# Mutating a minibinder against bacterial ATP synthase subunit delta

Target, bacterial ATP synthase subunit delta: MSAAVARRYAVALADVVFSRNEAREVQEELLAWQRMIEEHALLLEVFRNPTVRREQKRKVLESLIARTRVRQTTANFLRVLLQNHRLAQLEEINRYFAAELDARKGVISAQVTTARPLDDETRERLRERLKAVTGREVRLQFTIDPNLIGGIVTRIGSTVYDGSVRGQLQTIRERLMGEGLS

Starting binder: SEEARAASKQSLDVLLVFAEILPPNWGGAVYQKLMELIPTMSPELQEEFRDDIREIARIALRKMAIYAKMLQ

All structures and outcomes here were predicted by a model, and none was tested by experiment.

## Trial 1: serine 11 to aspartate and isoleucine 21 to valine

With serine 11 changed to aspartate and isoleucine 21 to valine, predicted affinity for the target decreased. In the binder's first helix, Ser11 had only grazed target His40, while Ile21 had rested against target Lys59 and Val60. The variant could not be placed with confidence. The added charge or the shorter hydrophobic side chain may have been responsible, and the starting design remained the current lead.

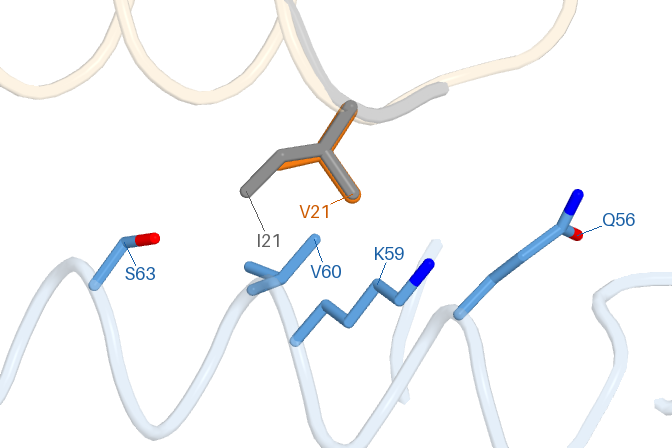
Isoleucine 21 to valine, with the old side chain gray, the new one orange, and target Gln56, Lys59, Val60 and Ser63 blue. The close-ups each come from a single predicted structure, whose polar contacts are dashed; the description keeps to bonds found in a majority of the models.

## Trial 2: glutamate 3 to arginine

Glutamate 3 to arginine appeared inconsequential for predicted binding. Neither side chain, near the start of the binder's first helix, made lasting contact with the target, which probably explained why a charge reversal was tolerated. The mutation was not kept.

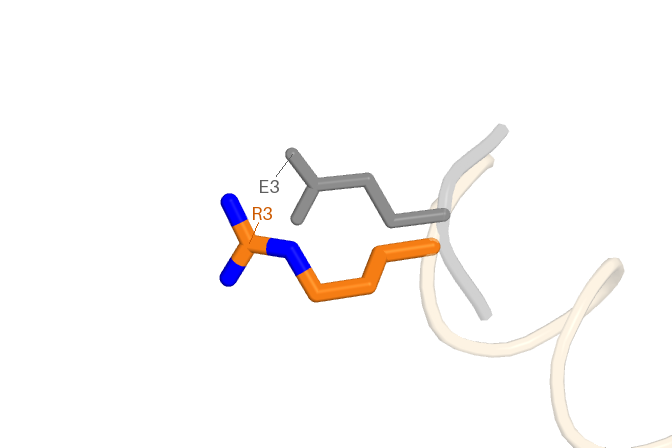
Glutamate 3 to arginine, with no target residue near enough to draw.

## Trial 3: arginine 54 to glutamate

Per the model, arginine 54 to glutamate moved binding neither up nor down relative to the current lead. This position in the binder's third helix did not engage the target with either charge, and arginine was retained.

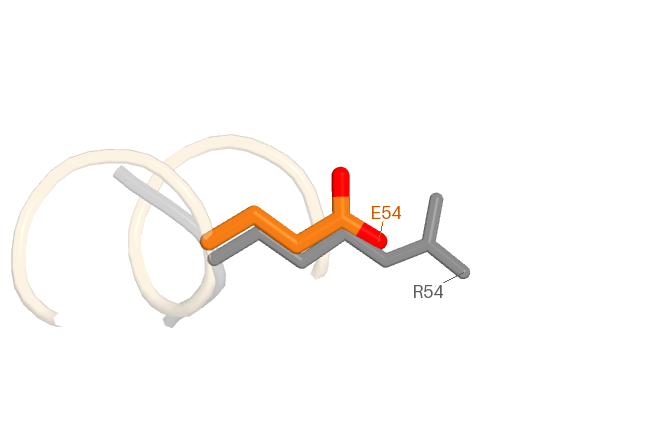
Arginine 54 to glutamate, with no target residue within drawing range.

## Trial 4: glutamine 10 to arginine

The glutamine 10 to arginine variant's computed affinity decreased. Gln10, in the binder's first helix, had lain against target Met36, whereas the variant had no reliable bound arrangement. A longer, charged side chain may have been a poor partner for that nonpolar methionine. The current lead stood.

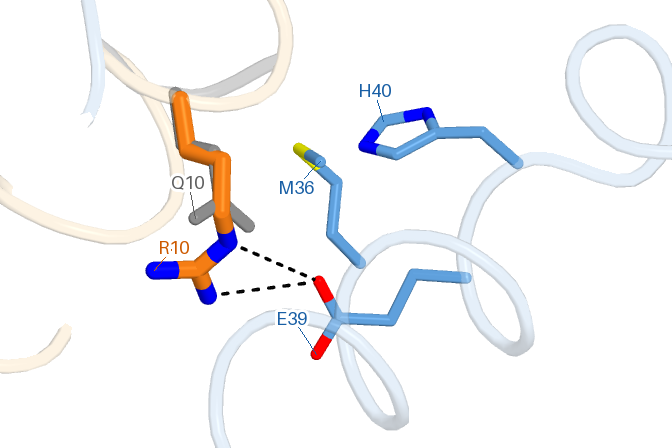
Glutamine 10 to arginine, beside target Met36, Glu39 and His40.

## Trial 5: valine 14 to histidine

Valine 14 to histidine appeared detrimental to modelled binding. Binder Val14, one helical turn beyond Gln10, had nestled against target Met36 and His40. With histidine, the binder's placement became uncertain, suggesting that a larger, polar ring did not suit a space filled by a compact hydrophobic group. Valine stayed.

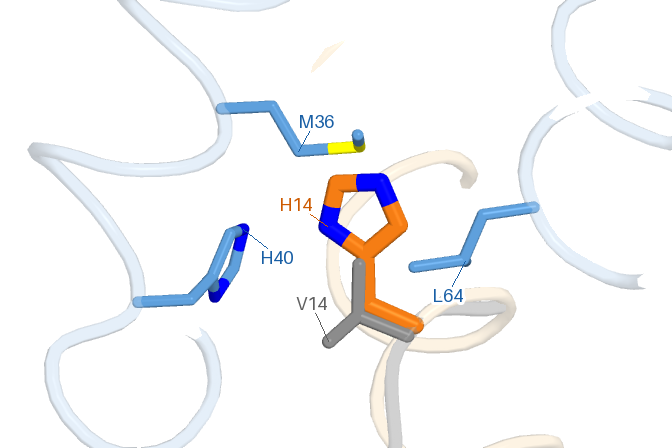
Valine 14 to histidine, overlaid on the earlier design's pose, with target Met36, His40 and Leu64.

## Trial 6: leucine 22 to isoleucine

In the model, leucine 22 to isoleucine moved binding downward from the current lead. Leu22, in the loop after the binder's first helix, had touched target Val46, and the variant gave no trustworthy complex. The two side chains are equal in size, but isoleucine branches nearer the backbone, which may have disturbed the loop or its fit. The mutation was dropped.

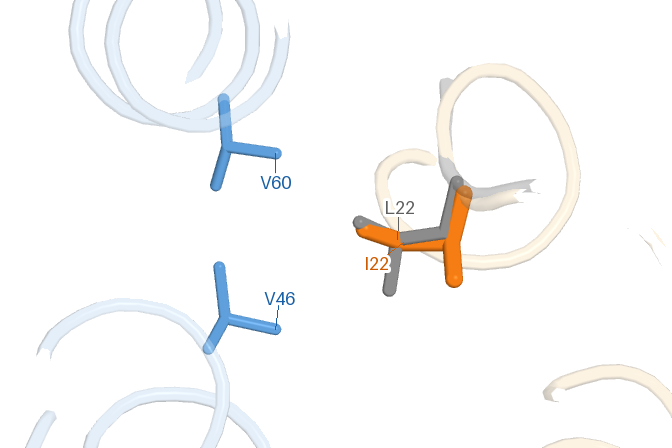
Leucine 22 to isoleucine, near target Val46 and Val60.

## Trial 7: alanine 29 to methionine and leucine 61 to lysine

Predicted affinity increased for the variant combining alanine 29 to methionine with leucine 61 to lysine. In the binder's second helix, Met29 met target Leu42 as alanine had, while position 61 in the third helix had no stable contact before or after. Binder Ile21 also gained contact with target Gln56, and binder Trp26 with target Asn49.

Methionine may have covered Leu42 more fully, and lysine may have suited a site away from the interface, but neither mutation was tested alone. Both entered the current lead.

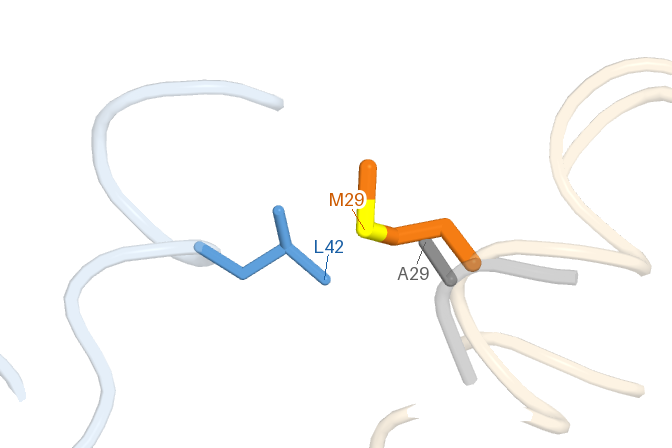
Alanine 29 to methionine, beside target Leu42.

## Trial 8: alanine 7 to serine

Alanine 7 to serine appeared beneficial to predicted binding. The mutation added a hydroxyl to the binder's first helix, yet neither residue held a steady contact with the target. Elsewhere, binder Phe18 lost its contact with target Val60. The contacts did not explain the gain, and Ser7 was carried forward.

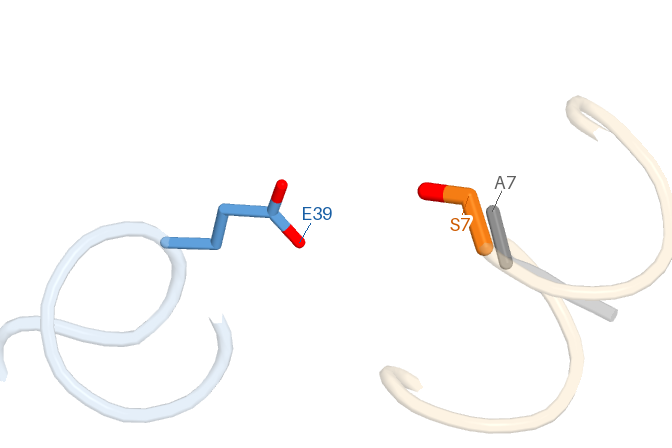
Alanine 7 to serine, near target Glu39.

## Trial 9: lysine 33 to tryptophan

Per the model, binding after lysine 33 to tryptophan fell far below that of the current lead. Lys33, in the binder's second helix, had leaned on target Leu42, and the variant could not be confidently positioned. A flexible lysine can lay its carbon chain along a leucine, whereas the rigid indole may have been too bulky. Lysine was kept.

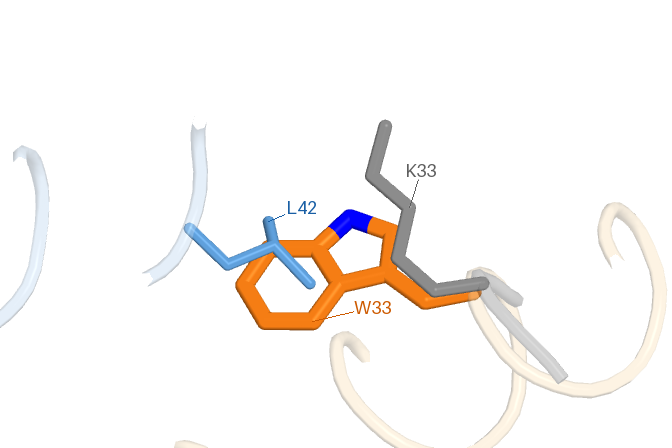
Lysine 33 to tryptophan, beside target Leu42.

## Trial 10: phenylalanine 18 to tyrosine

The phenylalanine 18 to tyrosine variant's expected affinity decreased sharply. Phe18, in the binder's first helix, had sat among target Leu42, Leu43 and Val46. No dependable bound structure emerged with tyrosine. Its hydroxyl probably crowded this hydrophobic patch or was buried without a hydrogen-bond partner. The current lead was unchanged.

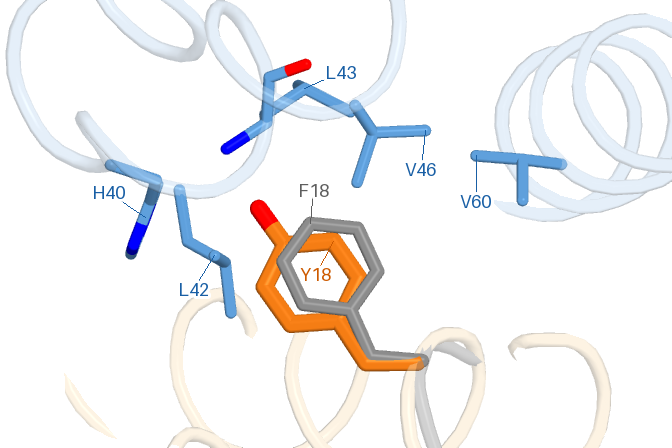
Phenylalanine 18 to tyrosine, with target His40, Leu42, Leu43, Val46 and Val60.

## Trial 11: valine 17 to lysine and lysine 33 to histidine

Together, valine 17 to lysine and lysine 33 to histidine appeared highly detrimental to computed binding. Val17, in the binder's first helix, had fitted against target Val60, Ser63, Leu64 and Arg67, and binder Lys33 against target Leu42. The variant's binding mode was unresolved. Lys17 would have put a positive charge among hydrophobic residues and near an arginine, a plausible cost, although His33 could also have contributed. Neither was kept.

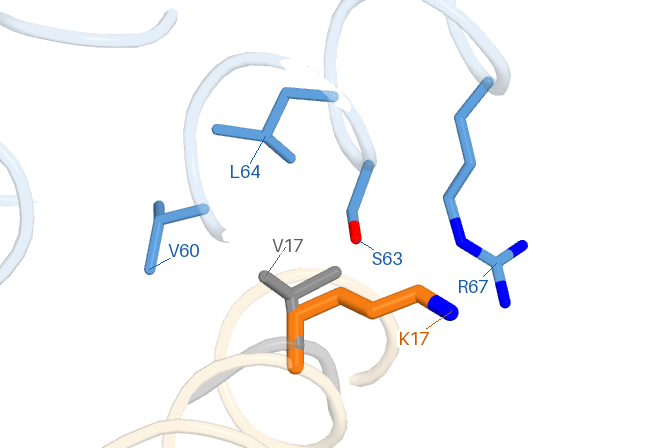
Valine 17 to lysine, with target Val60, Ser63, Leu64 and Arg67.

## Trial 12: phenylalanine 18 to leucine

In the model, phenylalanine 18 to leucine moved binding far above that of the current lead. Binder Leu18 kept the contacts with target Leu42 and Leu43, gave up Val46 and reached Val60. Binder Ser11 also formed a hydrogen bond to target His40.

Taken with the tyrosine result, this suggested that the patch preferred a smaller, aliphatic side chain, which perhaps let the whole helix settle more closely. The variant became the current lead.

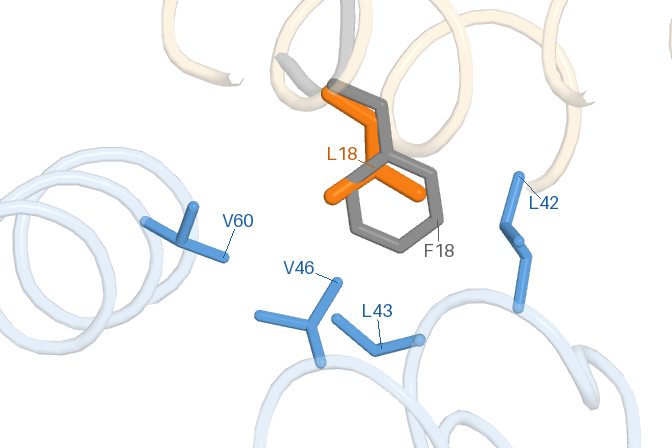
Phenylalanine 18 to leucine, among target Leu42, Leu43, Val46 and Val60.

## Trial 13: isoleucine 66 to glutamate

The isoleucine 66 to glutamate variant's predicted affinity was maintained. Exchanging a hydrophobic side chain for an acidic one probably mattered little because this site in the binder's third helix had no persistent target contact in either form. The mutation was not adopted.

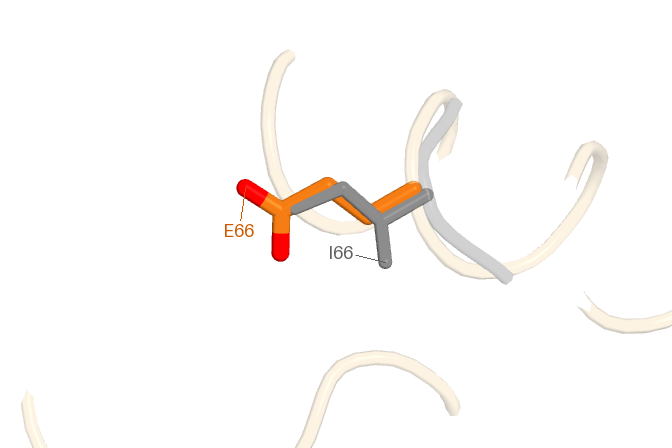
Isoleucine 66 to glutamate, with no target residue close enough to show.

## Trial 14: methionine 29 to isoleucine

Methionine 29 to isoleucine appeared to make little difference to modelled binding. Both side chains reached target Leu42 from the binder's second helix, so this contact seemed to accept either a straight or a branched hydrophobic group. Met29 remained in the current lead.

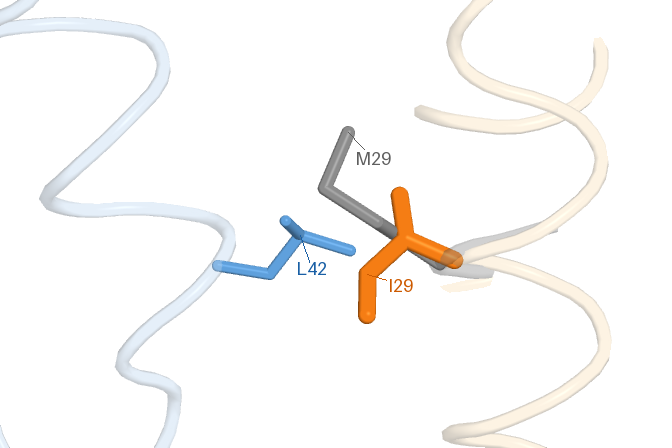
Methionine 29 to isoleucine, beside target Leu42.

## Trial 15: isoleucine 21 to tyrosine and leucine 22 to phenylalanine

Per the model, isoleucine 21 to tyrosine with leucine 22 to phenylalanine moved binding steeply downward from the current lead. Binder Ile21 had contacted target Gln56, Lys59 and Val60, but Tyr21 retained only Lys59. Binder Phe22 kept leucine's contact with target Val46 and added Val52 and Val60.

Meanwhile, binder Leu18, Pro23 and Trp26 lost touch with target Leu43, Gln56 and Val52, respectively. One or both rings may have pushed neighboring side chains out of place, so that new contacts came at the expense of the overall fit. The pair was discarded.

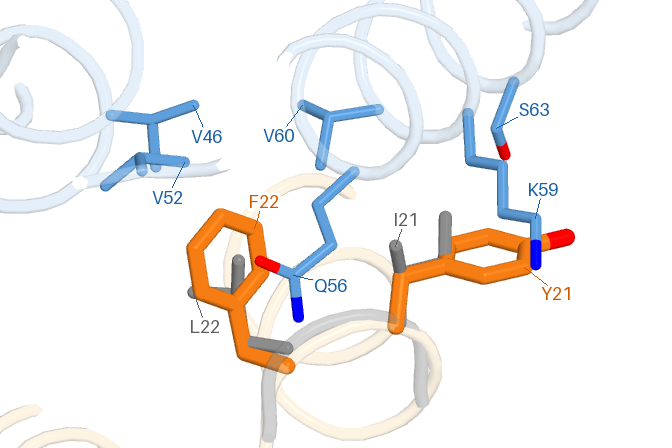
Isoleucine 21 to tyrosine and leucine 22 to phenylalanine, with target Val46, Val52, Gln56, Lys59, Val60 and Ser63.

## Trial 16: serine 11 to glutamine

The serine 11 to glutamine variant's computed affinity decreased greatly. Binder Ser11 had hydrogen-bonded to target His40, whereas Gln11 merely rested against it. Glutamine can also form hydrogen bonds, but it was probably too long to reproduce serine's geometry. Serine was retained.

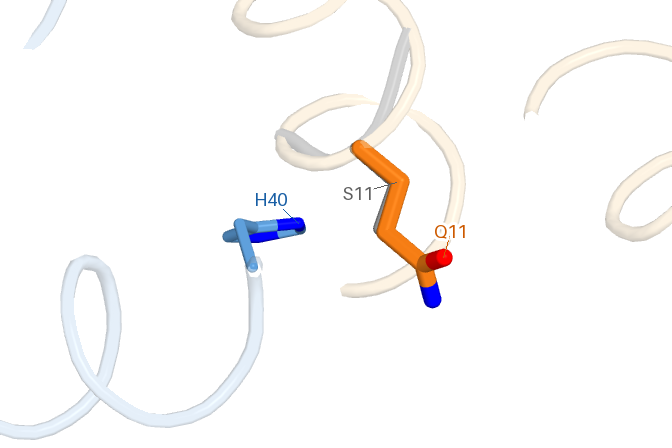
Serine 11 to glutamine, beside target His40.

## The final design

The best design came from trial 12: SEEARASSKQSLDVLLVLAEILPPNWGGMVYQKLMELIPTMSPELQEEFRDDIREIARIAKRKMAIYAKMLQ

It carried alanine 7 to serine, phenylalanine 18 to leucine, alanine 29 to methionine and leucine 61 to lysine. It was predicted to bind far better than the starting design, and its interface was modelled with confidence.

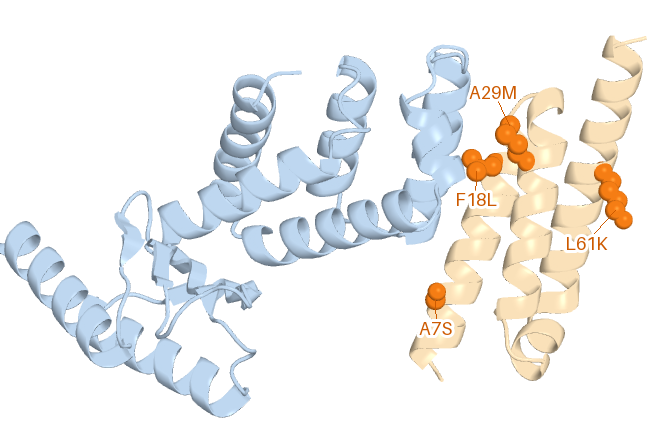
The final complex, with the target pale blue, the binder pale orange, and side chains that differ from the start as orange spheres.

## What this target wanted from a binder

The predictions favored modestly sized aliphatic side chains along the binder's first helix and the following loop. Val14 met target Met36, His40 and Leu43, while Val17, Leu18, Ile21 and Leu22 covered the hydrophobic surface formed by target Leu42, Leu43, Val46, Val60 and Leu64. Binder Pro23 and Trp26 extended the interface but were never varied, and either methionine or isoleucine at binder position 29 suited target Leu42.

Among the binder's polar residues, the predictions favored Gln10 against target Met36 and a short hydrogen-bonding Ser11 at target His40. Binder Asp13 formed a salt bridge with target Arg67, though its importance went untested. Binder Ser7 was favored without a clear structural reason, and Lys61 only in company with Met29. Charge changes at binder positions 3, 54 and 66, away from the interface, offered no predicted gain.

The predictions disfavored extra bulk or polarity at closely fitted binder sites: arginine at 10, glutamine at 11, histidine at 14, tyrosine at 18 and tryptophan at 33. Even the altered branching of isoleucine at 22 was unfavorable. Asp11 with Val21, Lys17 with His33, and Tyr21 with Phe22 were disfavored as pairs. The largest predicted gain came from making a hydrophobic side chain smaller, which suggested that this surface rewarded fit more than size.